The target here is an SCP2 sterol-binding domain-containing protein from Clostridia, and the chain shown may be just one domain of it. SCP2 domains are best known for binding sterols and other lipids. The binder is a nanobody (VHH) of 117 residues. Numbering is sequential along each chain, so don't expect the binder's numbers to match a standard antibody scheme.

Target sequence: MTYEQVVAKVKAKFADADASSIEGTQAIQINLEGKNVEGIFYIEAKDGKVNVEPYDYHDNWATVTIAPTNLLKILDGKLDPAAAYAADKVVINGSADAVMRILKLAK

Starting binder sequence: DVQLVESGGGVVQPGGSLRLSCVASGYTVSRLSVGWYRQAPGKEREKVAHIYTRGQTTYADSAKGRFTISRDESKNTVYLQMNSLRPEDTAAYYCRAYFMDDDDSYWGQGTLVTVSS

A model of the two together, with the target as the first chain:
Amino acid sequence: MTYEQVVAKVKAKFADADASSIEGTQAIQINLEGKNVEGIFYIEAKDGKVNVEPYDYHDNWATVTIAPTNLLKILDGKLDPAAAYAADKVVINGSADAVMRILKLAK
Amino acid sequence: DVQLVESGGGVVQPGGSLRLSCVASGYTVSRLSVGWYRQAPGKEREKVAHIYTRGQTTYADSAKGRFTISRDESKNTVYLQMNSLRPEDTAAYYCRAYFMDDDDSYWGQGTLVTVSS
């Protein structure tokens, strides 16, 4: 699985996401770390929608370091994000609440 | 195969400082998640600090404000700068390297830190 394939899968999980419960603009940066896949993208909740783009975010509420496989498991509902955080499978610098709010928007 | 060699341990007085070194071979250290762990006698090994491939760092609550993890790619080395040392910091300190999507880890042999008056 390539970086581009990971981003495409993440985009698909948020394509129909409803961010109307999110006040203002809230964003998290994802730093993918894995043996064969590395890269960055952001997930931005803004104007009731979620944008996933392959760039750094300057005013993100949190930075998330995670393996691509664990991120996709979380978005597919196969891995509880709170359990993954407690097990150090999700590393968060900044607002953990923002991470949970945004990841919860995935369909 | 990744190999890790720790150094820089020793005996210091409370309030003193030490810098631990973890020299990696067999792989570029900046492409690994690298952390320092410690184990006091009769206790479980505990995380102290980590540095991730993009430079993000994390610290245990007991280490925040006193310890700094850093990386020198030209020497393929990760450091732990330990300041304001306390007797409860006495432990064997281990370097661990891993890929975040892999269950396997590489460990060094450890370096002993003793903080006593």
């Amino acid at each position: 699985m390539t970086y581009e394939q990971v981003v495409a899968k993440v985009k698909a999980k948020f394509a129909d996401a409803d961010a109307s419960s999110i006040e203002g603009t809230q964003a998290i940066q994802i730093n993918l770390e894995g043996k064969n896949v590395e890269g960055i993208f952001y997930i931005e909740a803004k104007d009731g929608k979620v944008n996933v783009e392959p760039y750094d975010y300057h005013d993100n509420w949190a930075t998330v370091t995670i393996a691509p496989t664990n991120l996709l498991k979380i978005l597919d509902g196969k891995l509880d994000p709170a359990a993954a955080y407690a097990a150090d499978k999700v590393v968060i610098n900044g607002s953990a609440d923002a991470v949970m709010r945004i990841l919860k928007l995935a369909k | 195969d990744v190999q890790l060699v720790e150094s820089g341990g020793g005996v210091v007085q409370p309030g003193g400082s030490l810098r631990l070194s973890c020299v990696a071979s067999g792989y570029t250290v900046s492409r690994l998640s690298v952390g320092w762990y410690r184990q006091a006698p009769g206790k479980e090994r505990e995380k102290v600090a980590h540095i991730y491939t993009r430079g993000q760092t994390t610290y245990a609550d007991s280490a925040k404000g006193r310890f700094t993890i850093s990386r020198d790619e030209s020497k393929n080395t990760v450091y732990l700068q330990m300041n304001s040392l306390r007797p409860e910091d006495t432990a064997a300190y281990y370097c661990r390297a891993y890929f975040m999507d892999d269950d396997d880890s590489y460990w060094g042999q450890g370096t002993l830190v003793t903080v006593s008056s």

One caveat covers everything below: the structures and the better-or-worse calls all come out of a model, and nobody has measured any of it at the bench.

The starting design sits mostly on target strands, plus the loops between them. In CDR2, binder Y52 lies against target E33, T65 and V91, T53 hydrogen-bonds to E33, and R54 contacts N31 and I40 while forming a salt bridge with D56. Q56 touches T63, and the backbone of T57 hydrogen-bonds to N93. In CDR3, F99 rests on K35, M100 covers E33, T65, I66 and V91, and the side chain of D101 hydrogen-bonds to the backbone of K35. CDR1 adds S33, hydrogen-bonded to E33, and framework K47 pairs with D88. Each mutant below is compared with the running best at that point.

Basically, D102E pushes predicted binding upward. Position 102 is in CDR3, next door to D101, and in the starting design D102 has no lasting contact with the target. E102 makes light contact with target K35. Glutamate keeps the negative charge and is a little longer, so my guess is that it brings that charge nearer to the lysine. The contact is thin evidence for the gain, though. E102 stays in, and this is the new running best.

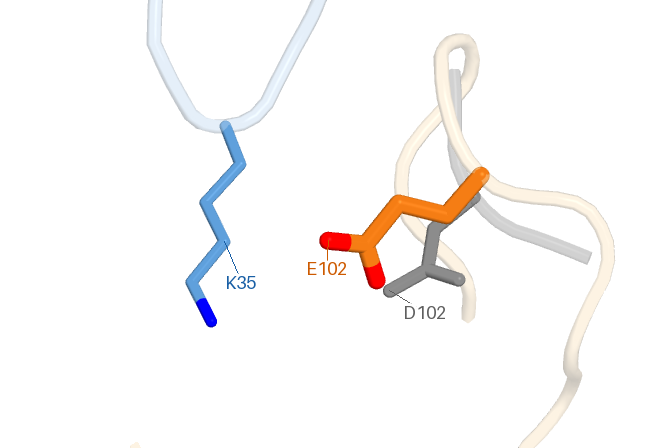
Close-up of D102E, with the old side chain in gray, the new one in orange and target residue K35 in blue. The close-ups each come from a single predicted structure, whose polar contacts are dashed; the text goes by what most predictions agree on, which may be fewer bonds.

Re: Y52L on this binder — predicted to bind the target more loosely. Y52 is a CDR2 residue lying against target T65 and V91, and L52 still touches both. The neighbors shift: Y37 gains a hydrogen bond to D88, Y98 gains one to the backbone of D88, and M100 picks up K89 but drops T65. Q56 loses T63 and N93. Leucine is greasy all the way out, so the loss of a polar group at this spot may be what hurts. Y52 stays in the running best.

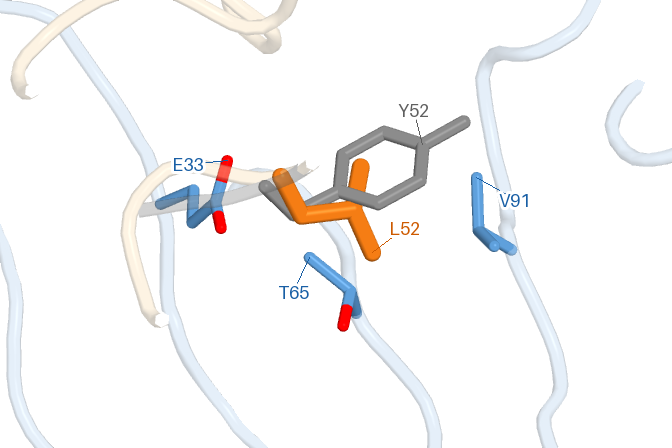
Close-up of Y52L, with target residues E33, T65 and V91 drawn.

Looked at F99I today. Predicted call: reduces binding, and by a lot. F99 is in CDR3, with its ring against target K35. With I99 the model can't settle on a reliable placement for the binder, so there are no new contacts to read. Isoleucine is still hydrophobic but has no aromatic ring, which hints that K35 wants the ring and not just any greasy side chain. F99 stays.

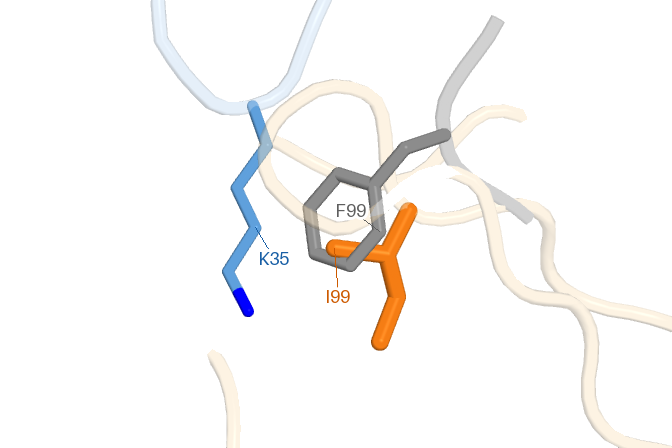
Close-up of F99I, with the variant laid onto the earlier design's pose and target residue K35 drawn.

Basically, R54V pushes predicted binding downward, a long way. R54 is in CDR2, where it reaches target N31 and I40 and forms a salt bridge with D56. V54 leaves the model without a dependable pose, so the old contacts are all we have to go on. Valine is much shorter than arginine, and it probably can't cover the same stretch of the target. R54 stays in the running best.

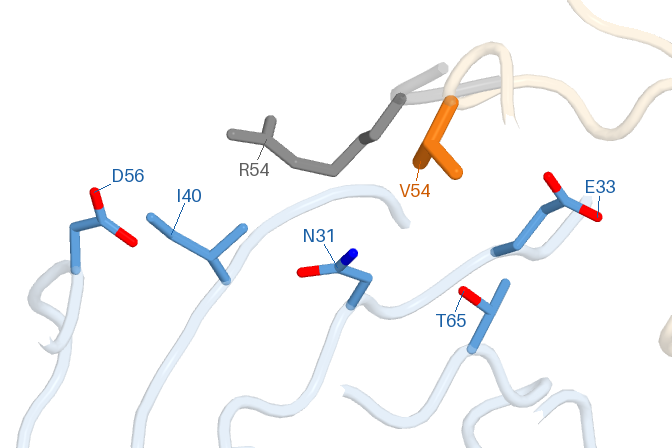
Close-up of R54V, with target residues N31, E33, I40, D56 and T65 drawn.

Re: Y27F on this binder — predicted to bind the target more loosely. Y27 is in CDR1 and only grazes target K35. F27 loses even that, while E102 over in CDR3 gains a salt bridge with the same lysine. On paper that looks like a fair trade or better, so the contacts don't explain the drop. The only chemical difference is the tyrosine hydroxyl, and I wouldn't build much on it. Y27 stays.

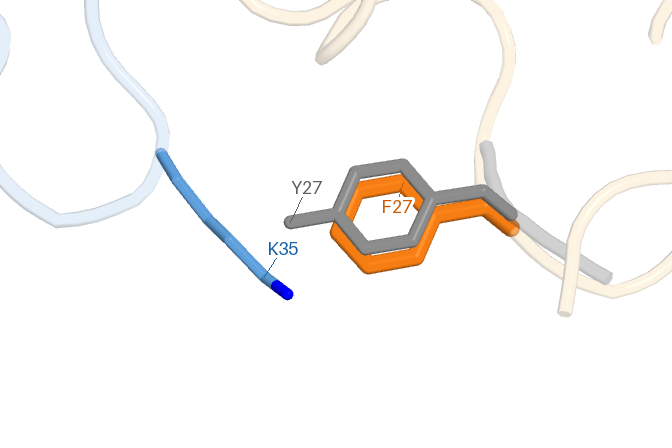
Close-up of Y27F, with target residue K35 drawn.

Looked at T53R today. Predicted call: enhances binding. T53 sits in the middle of CDR2, held to target E33 by a backbone hydrogen bond, a second hydrogen bond and direct contact. R53 keeps the backbone hydrogen bond and the contact. Its longer side chain also forms a salt bridge with E38 and hydrogen-bonds to the backbone of G34. Elsewhere, E102 now forms a salt bridge with K35. The likely reason is charge: this patch of the target has two glutamates, E33 and E38, and arginine brings a positive charge to it. R53 is carried forward in the new running best.

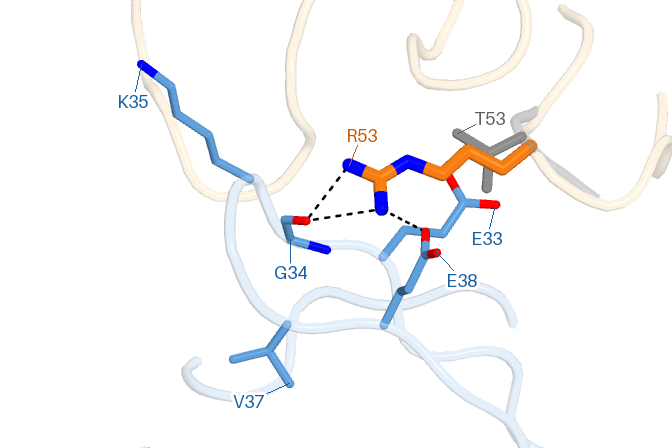
Close-up of T53R, with target residues E33, G34, K35, V37 and E38 drawn.

Basically, D101E pushes predicted binding downward, and the drop is large. D101 is in CDR3, where it touches target G34 and its side chain hydrogen-bonds to the backbone of K35. With E101 there's no pose worth trusting. The charge is unchanged and only the length differs, so the spot is probably too tight for a longer acid. Compare that with position 102 right beside it, where the same swap is predicted to help. D101 stays.

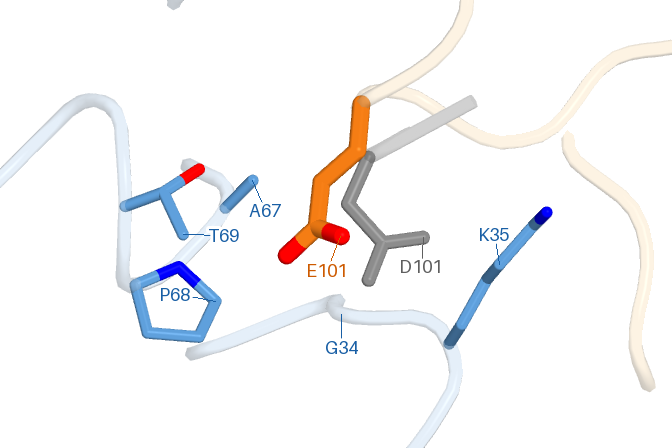
Close-up of D101E, with target residues G34, K35, A67, P68 and T69 drawn.

Re: S33G on this binder — predicted to bind the target more loosely. S33 is in CDR1 and by now has only a slight contact with target E33. G33 has none, and M100 in CDR3 lets go of E33 as well, while D101 picks up a contact with A67. Glycine has no side chain to fill the space, so a small gap near E33 is a plausible cause. S33 stays in the running best.

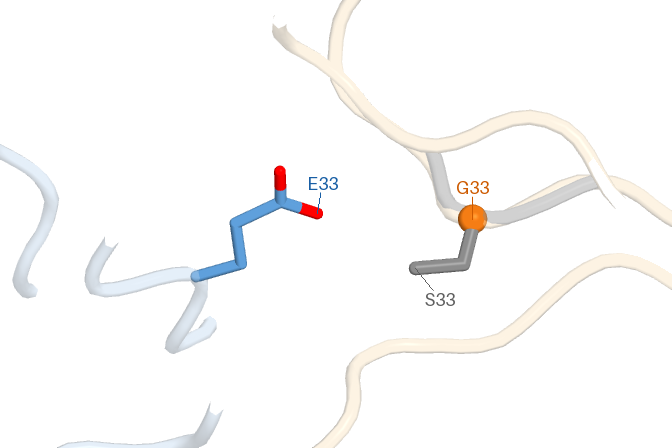
Close-up of S33G, with target residue E33 drawn.

Looked at Y52Q today. Predicted call: does nothing much to binding. Like Y52 in CDR2, Q52 touches target T65 and V91. Several contacts appear around it: the side chain of R53 hydrogen-bonds to the backbone of V37, R96 forms a salt bridge with D88, and M100 reaches K89. None of that shows up as a predicted gain. Glutamine is polar where leucine isn't, which may be why this mutant holds level and Y52L didn't. With no improvement, Y52 is kept.

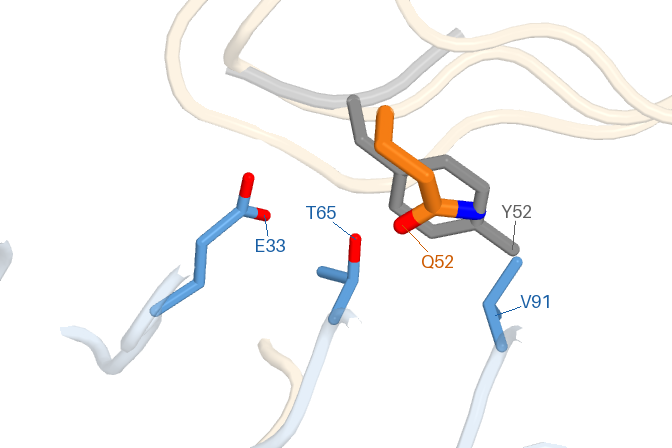
Close-up of Y52Q, with target residues E33, T65 and V91 drawn.

Basically, F99D pushes predicted binding downward, again by a wide margin. This is the CDR3 phenylalanine on target K35 once more. You might expect an acid next to a lysine to do well, but with D99 the model finds no trustworthy pose. Aspartate is small and has no ring, so the result fits the same idea as F99I: the aromatic side chain seems to matter here, and a matching charge doesn't replace it. F99 stays.

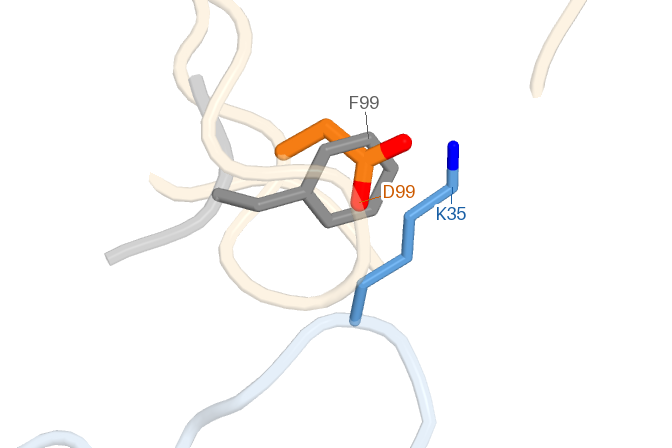
Close-up of F99D, with the variant laid onto the earlier design's pose and target residue K35 drawn.

Re: Y52H/M100Y on this binder — predicted to bind the target far more loosely. Y52 in CDR2 covers target T65 and V91, and M100 in CDR3 covers E33 and T65, so this mutant changes two neighbors on the same patch at once. Neither H52 nor Y100 ends up in a pose you can rely on. Y100 is bulkier and more rigid than methionine and may not fit, but the pair can't be split, so neither mutation gets the blame by itself. Both original residues stay.

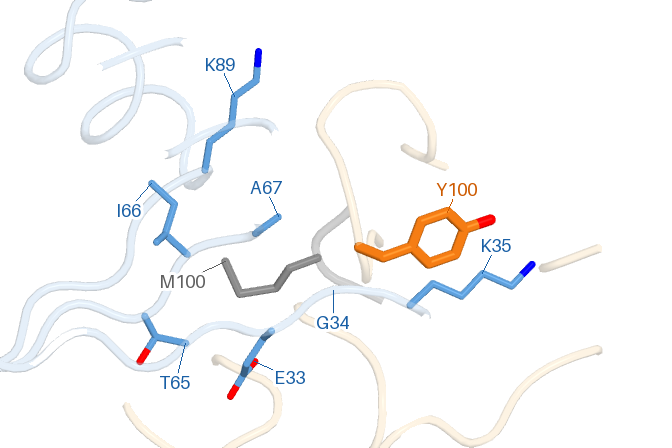
Close-up of M100Y, with target residues E33, G34, K35, T65, I66, A67 and K89 drawn.

Looked at S33A/R54Y today. Predicted call: enhances binding. In CDR1, A33 loses the slight contact S33 had with target E33. In CDR2, R54 gives up its salt bridge with D56, but Y54 still covers N31 and I40 and adds E33 and G39. Its backbone hydrogen-bonds to E33, and its side chain hydrogen-bonds to the backbone of G39. R53 next door also gains contact with E38. Most of the new contacts are at Y54, and a large aromatic with a polar tip plausibly suits this strand surface. Still, the two mutations came together, so the credit is shared. Both go into the new running best.

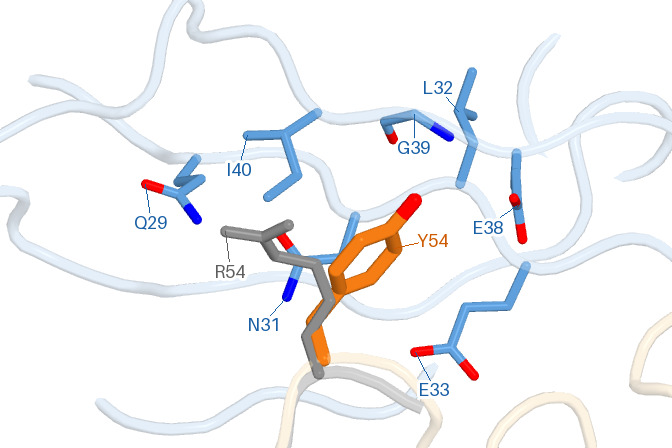
Close-up of R54Y, with target residues Q29, N31, L32, E33, E38, G39 and I40 drawn.

Basically, D101K pushes predicted binding downward, and heavily. D101 in CDR3 touches target G34, and its side chain hydrogen-bonds to the backbone of K35. K101 gives up both and makes only faint contact with A67 and T69. The backbone hydrogen bond from Y54 to E33 goes too, along with the salt bridge between E102 and K35. Putting a lysine near the target's own lysine probably causes repulsion. D101 stays.

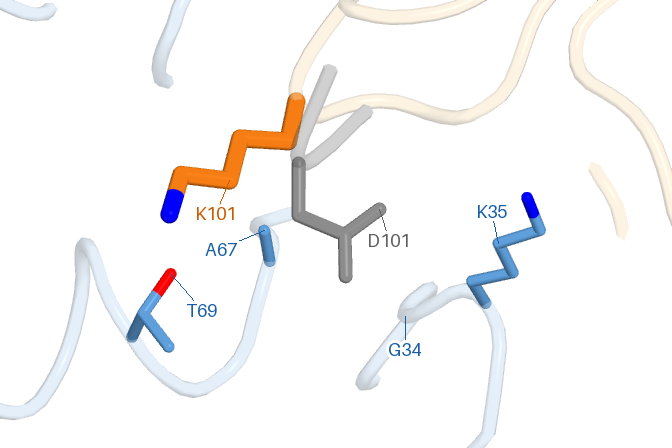
Close-up of D101K, with target residues G34, K35, A67 and T69 drawn.

Re: R53A/M100F on this binder — predicted to bind the target more loosely. In CDR2, A53 keeps the backbone hydrogen bond and contact with target E33, but the salt bridge to E38 and the side-chain hydrogen bond to the backbone of G34 are gone. In CDR3, F100 spreads further than M100 did, over E33, T65, I66, A67, K89 and V91. Q56 gains hydrogen bonds to T65 and the backbone of T63, and Y54 gains E38 but loses its contact and backbone hydrogen bond with E33. The salt bridge between E102 and K35 is lost as well. Losing the positive charge at 53 is the likeliest cost, though the pairing leaves F100 unresolved. R53 and M100 stay.

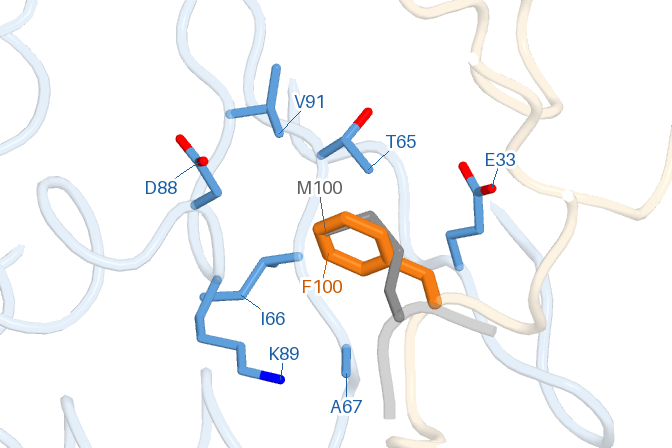
Close-up of M100F, with target residues E33, T65, I66, A67, D88, K89 and V91 drawn.

Looked at Y54P today. Predicted call: strongly reduces binding. Y54 in CDR2 covers target N31, E33, G39 and I40, with a backbone hydrogen bond to E33 and a side-chain one to the backbone of G39. P54 gives no pose solid enough to interpret. Proline is small and rigid, so it probably can't stand in for a long aromatic side chain. Y54 stays in the running best.

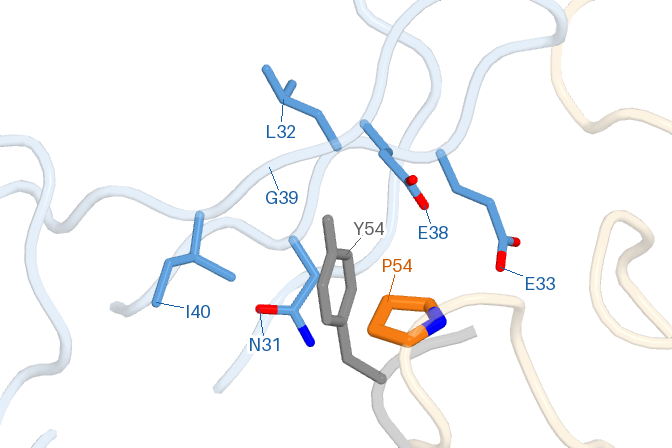
Close-up of Y54P, with target residues N31, L32, E33, E38, G39 and I40 drawn.

Basically, Y27H/D101Y pushes predicted binding downward by a large amount. In CDR1, H27 loses the faint touch Y27 had on target K35. In CDR3, Y101 touches G34 and K35 but no longer has D101's hydrogen bond to the backbone of K35. Around them, F99 comes off K35, Y52 comes off T65, and the Y54 backbone hydrogen bond to E33 disappears. New contacts from Q56 to T65, and from R96 and Y98 to D88, don't make up for it. A bulky tyrosine replacing a small acid at 101 is a reasonable suspect, but H27 came along with it. Y27 and D101 stay.

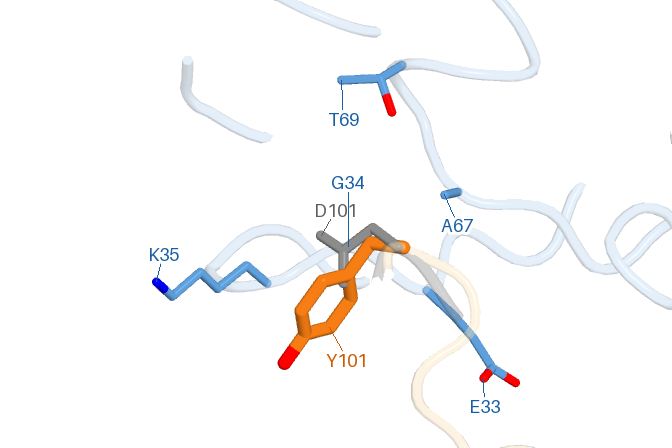
Close-up of D101Y, with target residues E33, G34, K35, A67 and T69 drawn.

Re: Y54G on this binder — predicted to bind the target far more loosely. G54 in CDR2 keeps the backbone hydrogen bond to target E33, and that's all it keeps. Contacts with N31, E33, G39 and I40 go, as does the hydrogen bond to the backbone of G39. The neighbors slip too: Y52 loses T65, Q56 loses T63, and T57 loses its backbone hydrogen bond to N93, while D101 gains only A67. With no side chain at 54, there's simply little left to hold this part of the target. Y54 stays.

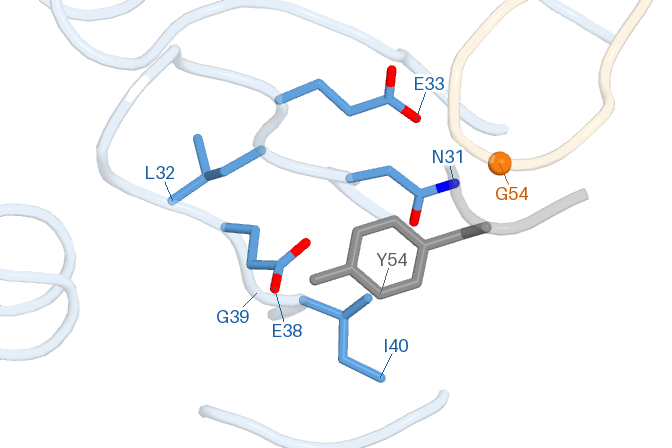
Close-up of Y54G, with target residues N31, L32, E33, E38, G39 and I40 drawn.

Looked at Y54L today. Predicted call: reduces binding. L54 still contacts target N31 and E33 and keeps the backbone hydrogen bond to E33, but it loses G39 and I40 and the side-chain hydrogen bond to the backbone of G39. R31 in CDR1 also drops its salt bridge with E38. Q56 gains hydrogen bonds to T65, N93 and the backbone of T63, which isn't enough in the prediction. Leucine is smaller than tyrosine and has no polar end, which fits the lost contacts. Y54 stays.

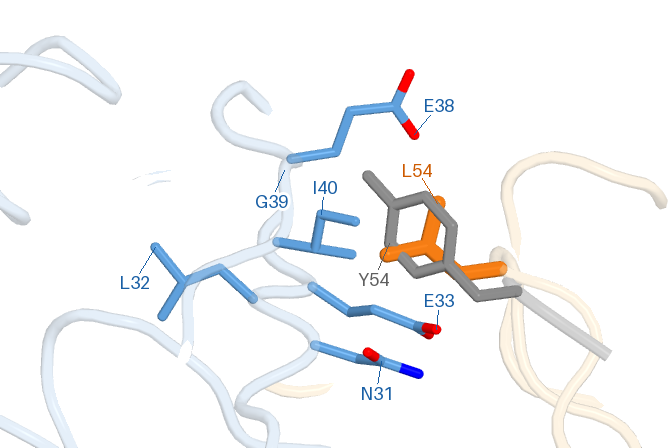
Close-up of Y54L, with target residues N31, L32, E33, E38, G39 and I40 drawn.

Basically, Y54Q pushes predicted binding downward. In CDR2, Q54 keeps target N31, I40 and the backbone hydrogen bond to E33, but loses its side-chain contact with E33 and everything at G39. D101 gains contact with K35. Glutamine is polar, as tyrosine is at its tip, yet it's slimmer and has no ring, so polarity alone doesn't seem to be enough here. Y54 stays.

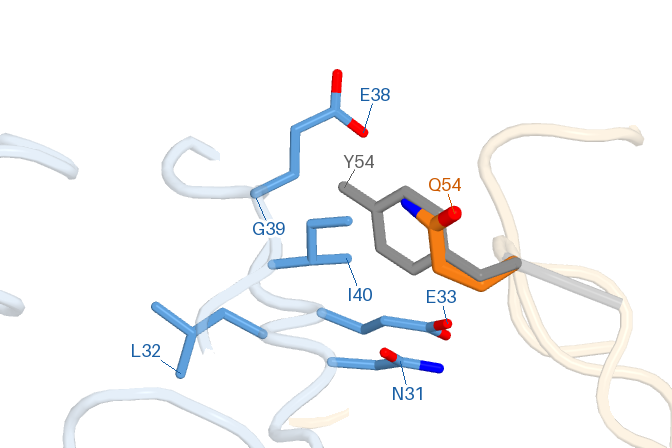
Close-up of Y54Q, with target residues N31, L32, E33, E38, G39 and I40 drawn.

So the overall best is the S33A/R54Y mutant, which also carries D102E and T53R from earlier. It's predicted to bind far better than the starting design, and the model is confident in its interface.

Final binder sequence: DVQLVESGGGVVQPGGSLRLSCVASGYTVSRLAVGWYRQAPGKEREKVAHIYRYGQTTYADSAKGRFTISRDESKNTVYLQMNSLRPEDTAAYYCRAYFMDEDDSYWGQGTLVTVSS

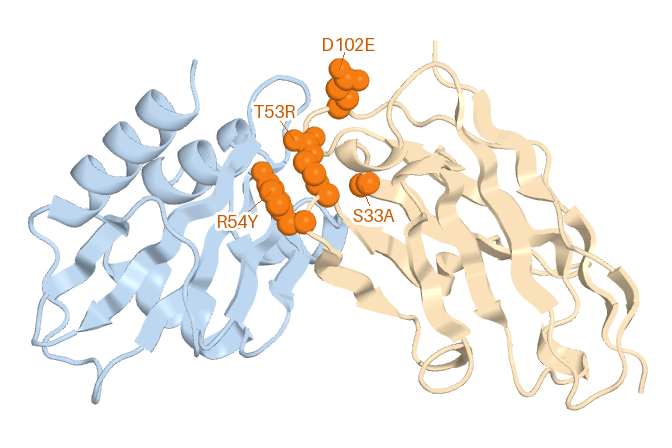
The whole final complex, with the target in pale blue, the binder in pale orange and the side chains that differ from the start shown as orange spheres.

What does this target want from a binder, going by the predictions? Mostly a CDR2 that lies along its strands. Position 54 favors a large aromatic with a polar tip, over N31, E33, G39 and I40. Tyrosine is predicted to beat leucine and glutamine plainly, and glycine and proline by a lot. Its arrival was paired with S33A, so its exact share of that gain is unknown. Position 53 favors arginine, which answers the acidic E33 and E38. Going back to a small side chain looks costly, though alanine was only tried alongside M100F. Position 52 sits on T65 and V91 and accepts tyrosine or glutamine about equally, while leucine is predicted to be worse.

In CDR3, keep an aromatic at 99 against K35, since neither isoleucine nor aspartate replaces phenylalanine. Keep aspartate at 101: glutamate and lysine are both predicted to be far worse, and so is tyrosine, though that one came with Y27H. Glutamate is favored at 102, where it can pair with K35. M100 looks worth keeping, but its replacements were only tried in pairs, so that's a soft call.

In CDR1, position 33 wants something small but not glycine, with alanine acceptable at least next to Y54. Y27 is best left alone, for reasons the contacts don't show. The salt bridge from K47 to D88 is there from start to finish but was never tested, so I'd preserve it without claiming to know its worth. The things to avoid are short or rigid residues at 54, extra length or positive charge at 101, and swapping the ring at 99 for a charge. It's also worth remembering that extra contacts elsewhere often failed to rescue a mutant here, so a longer contact list isn't a reliable sign of better predicted binding.